Mutations in an antibody Fv against a Chloroflexota nucleotidyltransferase

The target was a nucleotidyltransferase family protein from a Chloroflexota bacterium.

Target sequence: MGIDEVIGSKRQAVLDLAEKHGAKNLRVFGSVARGEAGPDSDIDLLVEWDMARISAWGGSRLDIELQHLLGRPVDITTENGLHWYIREQVLSEAVAL

Starting Fv, numbered sequentially along each chain: VH: EVQLVESGGGLVQPGGSLRLSCAASGYTSKYYAMNWVRQAPGKGLEWVGMIVPVIDDIRYNQKFKDRFTISVDKSKNTLYLQMNSLRAEDTAVYYCARQELIGDIKGFQYWGQGTLVTVSS VL: DIQMTQSPSSLSASVGDRVTITCRASKTISNLLAWYQQKPGKAPKLLIYSADNLQSGVPSRFSGSGSGTDFTLTISSLQPEDFATYYCQQDNSLPYTFGQGTKVEIK

A model of the two together, with the target as the first chain:
Amino acid sequence: MGIDEVIGSKRQAVLDLAEKHGAKNLRVFGSVARGEAGPDSDIDLLVEWDMARISAWGGSRLDIELQHLLGRPVDITTENGLHWYIREQVLSEAVAL
Amino acid sequence: EVQLVESGGGLVQPGGSLRLSCAASGYTSKYYAMNWVRQAPGKGLEWVGMIVPVIDDIRYNQKFKDRFTISVDKSKNTLYLQMNSLRAEDTAVYYCARQELIGDIKGFQYWGQGTLVTVSS
Amino acid sequence: DIQMTQSPSSLSASVGDRVTITCRASKTISNLLAWYQQKPGKAPKLLIYSADNLQSGVPSRFSGSGSGTDFTLTISSLQPEDFATYYCQQDNSLPYTFGQGTKVEIK
């Protein structure tokens, strides 16, 4: 399964929820981005935090709310959170929402 | 919570072979490196090699490349270190250590308790 | 390979002392440096990552500093549970390399 099967018509709701939490520049990576996701696959997201708008809870509430919206676990990281060993591969496969 | 348990250590004669296991439990991200690190008695830490399963990549300290092989059985969540042509200087405690490759925390966050390999006549 | 040199190799200190351990890399490693604590018969434990970030559950008396080639681990007020061997490790390139260790002993 790819992005269309996993996120589908909920794309705008995902973007609205991210905006609420001060996250922007959302990209999907991992098995969903490659079209290889199974029924139980996590959704891996890269985000950029708007530090002026970030809540006291940070990204922990966004991942929970996205899980409720999408029905799958959601892992959120930033470009700086990517270890140098995998950075190039993750960024090359990432797909903008 | 991540837990790592090494096994398979023991006494072996020079020139012999031994396979170490590292059983992993606890669910976390698939973006990780699993490392083998050894420590000779009274000595410091030495990196042996690692596997990064998500990209099917295995890397070795050049010192061990021809004698040691790292592999994984994904169905058992178990990492292996096959050691061949063992020498006395390979006597050490062998640890497996997990390094997360995404998130804020870097370095080897999770360690097993180690398994002792003794190479002696 | 990047050589990691720790200083001193050992030291004796009393509870309450300020302890400083240094680590020097043979090439620049930016801030890609971790510190580990190891007690006899135990696995190493991550204390500090990325030179100055304290791992969760590690007491605030531990701190790290440095970038490039010169790094420092400081224990501001040594406690009985801090008598151990400390290792630095570079995470800049393969093969990963460790310092030779610094043993902190009771005076």
């Amino acid at each position: 399964m790819g992005i269309d099967e996993v996120i589908g018509s909920k794309r705008q709701a995902v973007l609205d929820l991210a905006e609420k939490h001060g996250a922007k520049n959302l990209r999907v990576f991992g098995s969903v981005a490659r079209g290889e996701a199974g029924p139980d696959s996590d959704i891996d997201l890269l985000v950029e935090w708007d530090m002026a708008r970030i809540s006291a809870w940070g990204g922990s509430r966004l991942d929970i709310e996205l899980q409720h919206l999408l029905g799958r676990p959601v892992d959120i990281t930033t470009e700086n959170g990517l270890h140098w060993y995998i950075r190039e591969q993750v960024l090359s496969e990432a797909v903008a929402l | 919570e991540v837990q790592l348990v090494e096994s398979g250590g023991g006494l072996v004669q020079p020139g012999g072979s031994l396979r170490l296991s590292c059983a992993a439990s606890g669910y976390t991200s698939k973006y990780y490196a699993m490392n083998w690190v050894r420590q000779a008695p009274g000595k410091g830490l030495e990196w042996v090699g690692m596997i990064v399963p998500v990209i099917d990549d295995i890397r070795y300290n050049q010192k061990f490349k021809d004698r040691f092989t790292i592999s994984v059985d994904k169905s058992k969540n178990t990492l292996y270190l096959q050691m061949n042509s063992l020498r006395a200087e390979d006597t050490a405690v062998y640890y497996c250590a997990r390094q997360e490759l995404i998130g804020d925390i870097k370095g080897f966050q999770y360690w097993g308790q180690g398994t002792l390999v003794t190479v002696s006549s | 390979d990047i050589q990691m040199t720790q200083s001193p190799s050992s030291l004796s200190a009393s509870v309450g002392d300020r302890v400083t351990i240094t680590c020097r890399a043979s090439k620049t490693i930016s801030n890609l440096l971790a510190w580990y604590q190891q007690k006899p018969g135990k696995a190493p434990k991550l204390l500090i990552y990325s030179a100055d970030n304290l791992q969760s559950g590690v007491p605030s008396r531990f701190s790290g500093s440095g970038s490039g080639t010169d790094f420092t681990l400081t224990i501001s007020s040594l406690q009985p549970e801090d008598f151990a061997t400390y290792y630095c490790q570079q995470d800049n390139s393969l093969p990963y390399t460790f310092g030779q260790g610094t043993k902190v002993e009771i005076k």

All structures and binding effects described here were calculated, not measured.

Candidate 1. Heavy K30A, V52W and G103T together left predicted binding about the same, and the starting design remained the baseline. In CDR-H2, W52 extended valine's packing on target Y85 to I86 and Q89, while T103 in CDR-H3 kept the backbone hydrogen bond to target G81. In CDR-H1, A30 gave up lysine's hydrogen bond to target S31. Bonds from heavy Y31 to target D44 and heavy R59 to target Y85 also disappeared, so gains and losses may have cancelled.

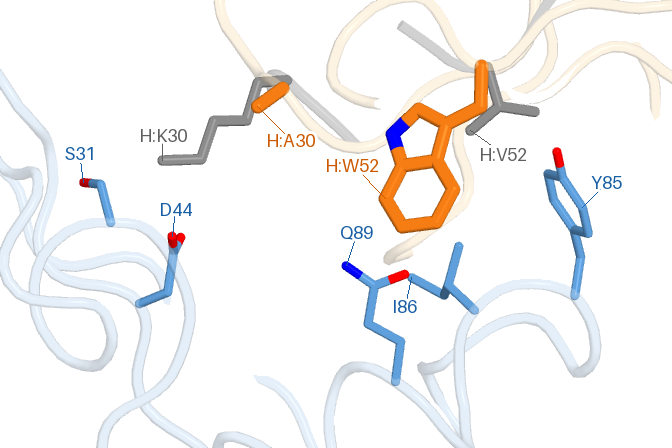
Heavy V52W and K30A near target S31, D44, Y85, I86 and Q89, with old side chains gray, new ones orange and target residues blue. The close-ups each come from a single predicted structure, whose polar contacts are dashed; some don't hold up in repeat predictions, and the text doesn't count them.

Candidate 2. Heavy M50L with I55Q was favored by the calculation and became the baseline. L50 packed against target Y85 as methionine had. Q55 kept isoleucine's packing on target Y85 and Q89, and its amide added a hydrogen bond to Q89, although heavy Y27 lost one to target D42. The new bond may have helped, but neither mutation was tested alone.

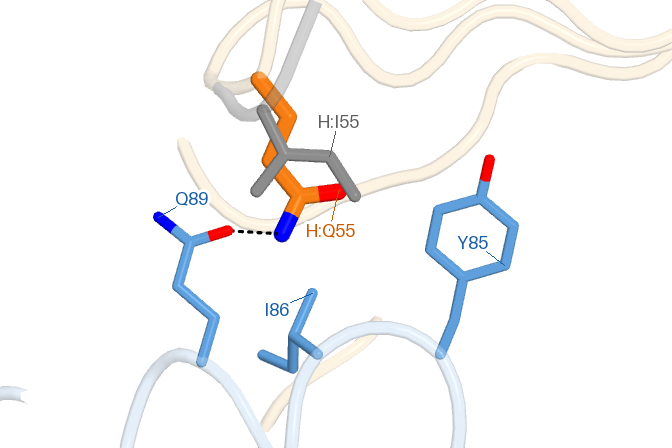
Heavy I55Q beside target Y85, I86 and Q89.

Candidate 3. Heavy Y31F with light N92I and S93R was strongly disfavored, and was dropped. No reliable binding pose emerged. Heavy Y31 had packed against target F29, D44 and I86 and hydrogen-bonded to D44, a bond that phenylalanine, lacking the hydroxyl, cannot make. The two CDR-L3 residues had only grazed target W84, though their replacements could also have contributed.

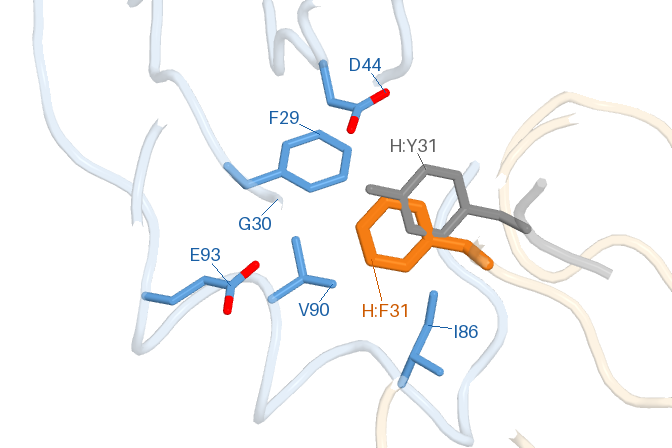
Heavy Y31F with target F29, G30, D44 and I86.

Candidate 4. Heavy Q55L made little difference to predicted binding, so Q55 stayed. Leucine preserved the packing on target Y85 and Q89 but could not hydrogen-bond to Q89. That bond therefore seemed dispensable, which weakened it as an explanation for candidate 2.

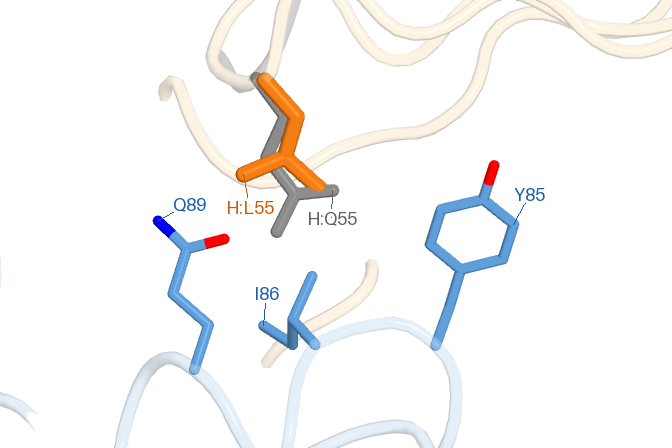
Heavy Q55L beside target Y85, I86 and Q89.

Candidate 5. With heavy Y31N and light Y96F, the Fv was expected to be a much weaker binder, and the baseline stood. The complex could not be modelled with confidence. Asparagine is polar but lacks the reach and ring that tyrosine had brought to target F29, D44 and I86. Light Y96 had only brushed target H83 and W84, making the heavy mutation the likelier cause.

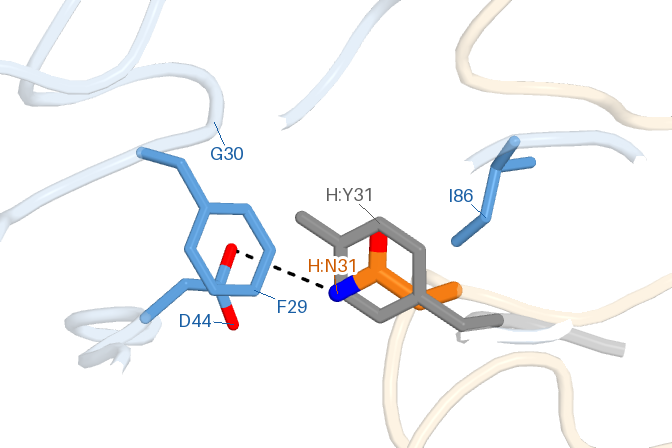
Heavy Y31N with target F29, G30, D44 and I86.

Candidate 6. The calculation disfavored heavy K106R combined with light Y96F, and the pair was set aside. In CDR-H3, R106 kept lysine's hydrogen bonds to the backbone of target N80 and G81 and added packing on H83. Light F96 and L94 gained packing on target W84 and Y85, respectively, while light D91 lost its packing on target H83. These mostly added contacts did not explain the decline.

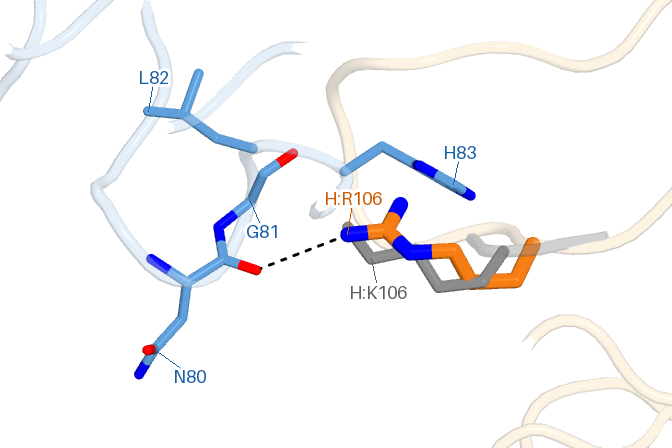
Heavy K106R next to target N80, G81, L82 and H83.

Candidate 7. Heavy K30I with light D91N was expected to bind far more weakly and was not kept. It gave no dependable pose. In the baseline, heavy K30 formed a salt bridge with target D44, while light D91 packed against and hydrogen-bonded to target H83, its backbone bonding to W84. Both charges were removed at once, though the tolerance of K30A in candidate 1 cast more suspicion on D91N.

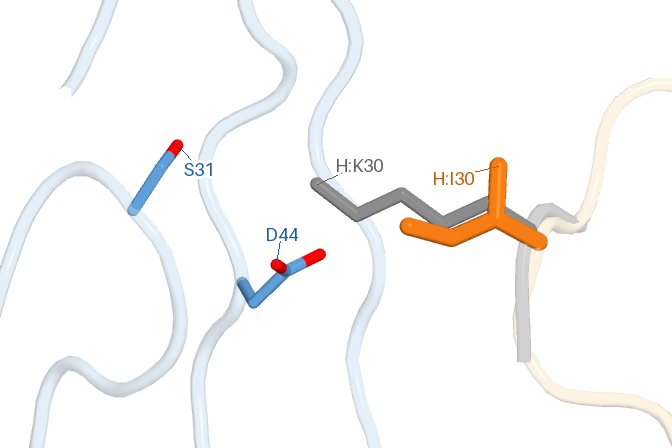
Heavy K30I near target S31 and D44, with the variant laid onto the earlier design's pose.

Candidate 8. Light D91F alone was strongly disfavored by the calculation, leaving the baseline unchanged. Again no convincing pose was found. Phenylalanine put a bulky ring where a small carboxylate had hydrogen-bonded to target H83. Together with candidate 7, this suggested that the site suited aspartate's size and charge.

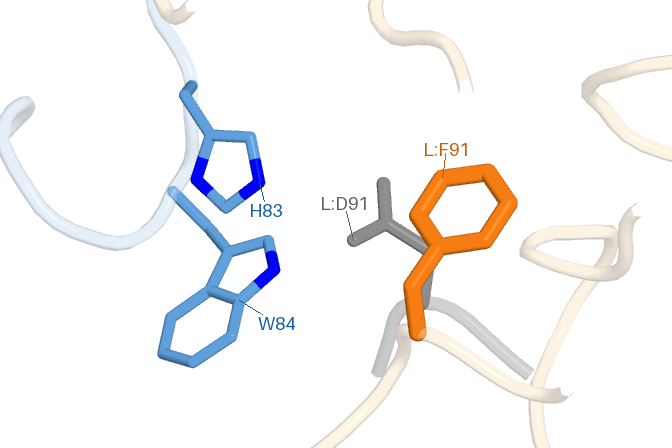
Light D91F beside target H83 and W84.

Candidate 9. Heavy L50M and Q99L with light Y96F gave an expected stronger binder, which became the baseline. The restored M50 still packed on target Y85. In CDR-H3, L99 traded glutamine's hydrogen bond to target H83 for packing against it, and light F96 rested on target W84, which tyrosine had hardly reached. More nonpolar contact with these adjacent rings plausibly helped, but no single mutation could be credited.

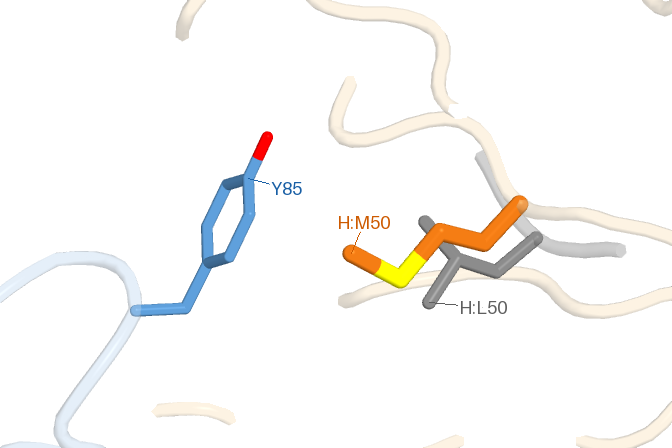
Heavy L50M against target Y85.

Candidate 10. Heavy L99Y, L101Y and G103A were heavily disfavored as a set and were discarded. No trustworthy pose remained. Both leucines had packed on target H83, with L101 also reaching I86, and heavy positions 101 and 103 had made backbone hydrogen bonds to target H83 and G81. Two tyrosines may have been too bulky for this close fit.

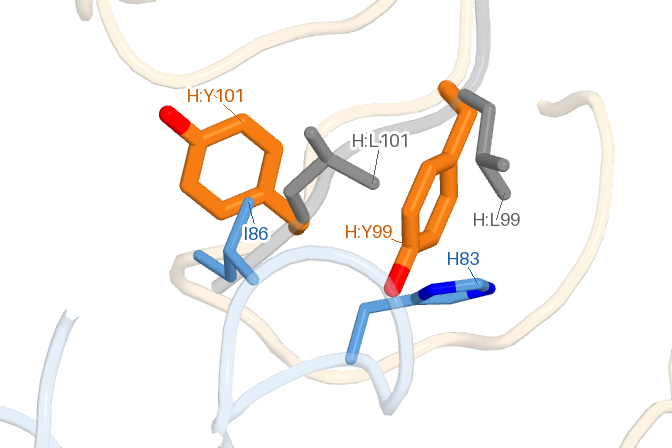
Heavy L101Y and L99Y near target H83 and I86, with the variant laid onto the earlier design's pose.

Candidate 11. Heavy L101T by itself was expected to be a far weaker binder, so leucine was retained. The Fv had no well-defined pose. Threonine could in principle make the same backbone bond to target H83, but it is shorter, more polar and branched near the backbone. Leucine's fit against target H83 and I86 probably supported the whole loop.

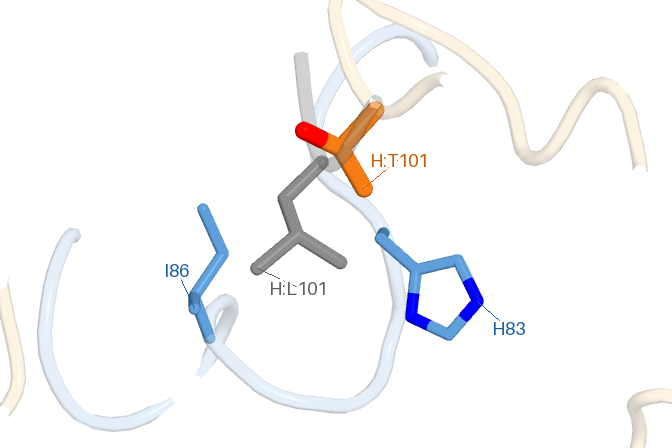
Heavy L101T near target H83 and I86, with the variant laid onto the earlier design's pose.

Candidate 12. Heavy K106R, now on its own, was favored and entered the baseline. Arginine kept the hydrogen bond to the backbone of target N80, lost the one to G81 and packed on H83, despite lying near the like charge of target R87. Its broad guanidinium group may suit the histidine ring. Candidate 6 had differed only in carrying heavy L50 and Q99, so any benefit apparently depended on one or both of those positions.

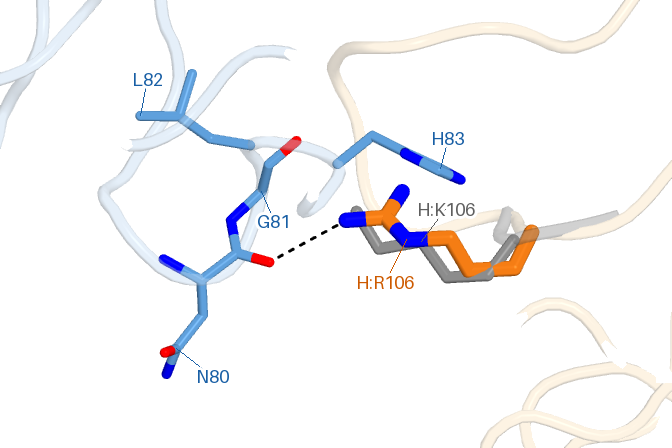
Heavy K106R next to target N80, G81, L82 and H83.

Candidate 13. Heavy L99M and G103A with light S93D produced an expected weaker binder, and none was carried forward. M99 still packed on target H83, A103 kept the backbone bond to target G81, and D93 remained marginal to target W84. Elsewhere, heavy Y31 lost its packing on target I86 and light D91 its packing on target H83, hinting at a subtle shift in fit.

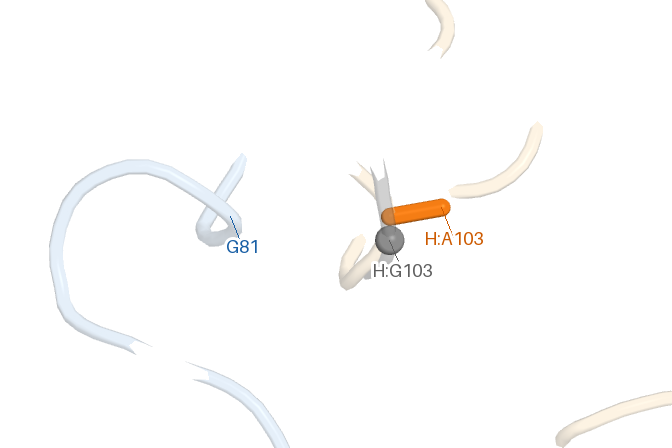
Heavy G103A beside target G81.

Candidate 14. Heavy L99M paired with R106Q was disfavored, and the baseline held. M99 again packed on target H83, but the shorter, neutral Q106 only skimmed target N80, losing arginine's hydrogen bond there and its packing on H83. Those losses may have outweighed any relief from repulsion by target R87, although L99M could have shared the cost.

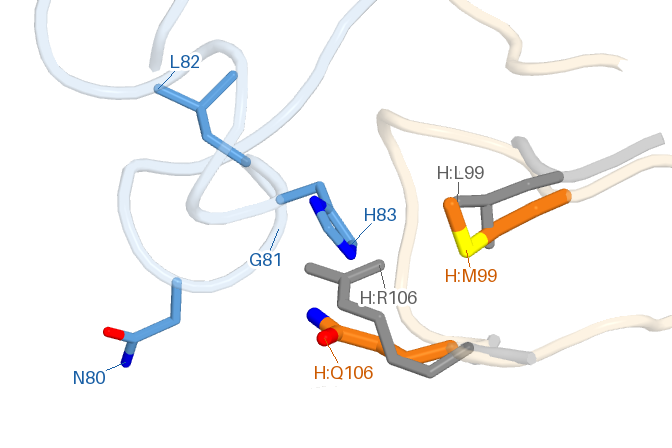
Heavy R106Q and L99M near target N80, G81, L82 and H83.

Candidate 15. Heavy M50G and R106Y with light L94R were expected to weaken binding greatly and were rejected. The Fv moved to a different pose, with heavy Y106 on target S55 and R61, light R94 bonded to the backbone of target A56, and heavy G50 just reaching target W57. Replacing heavy M50 and light L94, both nonpolar partners of target Y85, along with heavy R106 probably undermined the original site.

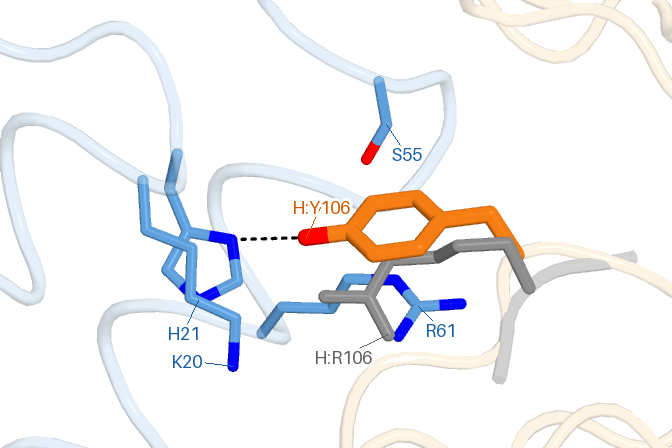
Heavy R106Y near target S55 and R61, with the old binder laid onto the new pose.

Candidate 16. The calculation strongly disfavored heavy L99V, L101E and I102V, so they were not adopted. The pose changed here too: V99 packed on target W57, the E101 backbone bonded to target R61, and V102 made only glancing contact with it. I102 had been peripheral, so shortening position 99 and placing a charge at 101 more likely disrupted the packing on target H83 and I86.

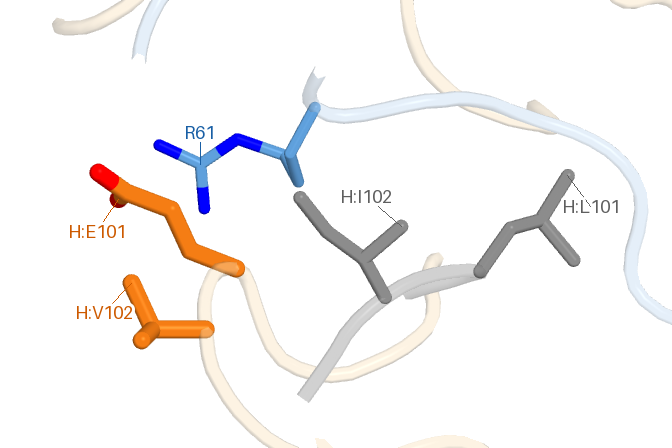
Heavy L101E and I102V near target R61, with the old binder laid onto the new pose.

Candidate 12 was the best design overall, carrying heavy I55Q, Q99L and K106R and light Y96F. It was expected to be a much stronger binder than the starting Fv, with moderate confidence in its modelled interface.

Final sequence: VH: EVQLVESGGGLVQPGGSLRLSCAASGYTSKYYAMNWVRQAPGKGLEWVGMIVPVQDDIRYNQKFKDRFTISVDKSKNTLYLQMNSLRAEDTAVYYCARLELIGDIRGFQYWGQGTLVTVSS VL: DIQMTQSPSSLSASVGDRVTITCRASKTISNLLAWYQQKPGKAPKLLIYSADNLQSGVPSRFSGSGSGTDFTLTISSLQPEDFATYYCQQDNSLPFTFGQGTKVEIK

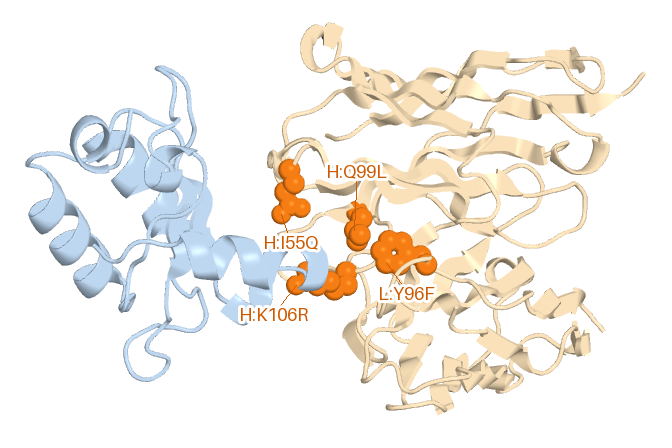
The final complex, with the target pale blue, the binder pale orange and side chains that differ from the start as orange spheres.

The predictions favored a binder that surrounds target H83, with leucines at heavy 99 and 101, aspartate at light 91 and, in that setting, arginine at heavy 106. The CDR-H3 backbone at 101 and 103 should stay paired with target H83 and G81. Target Y85 was best served by nonpolar packing from heavy M50, heavy V52 and light L94, plus hydrogen bonds from heavy D57 and R59. Heavy Y31 supplied both a ring and a hydroxyl toward target F29, D44 and I86, with heavy K30 pairing with D44. Heavy 55 accepted glutamine or leucine, and light F96 was compatible with the best designs.

The clearest mutations to avoid were a short polar residue at heavy 101 and a bulky aromatic at light 91. The predictions also argued against replacing heavy Y31, neutralizing light D91, crowding CDR-H3 with tyrosines or stripping the packing around target Y85, though each of these was tested only alongside other mutations.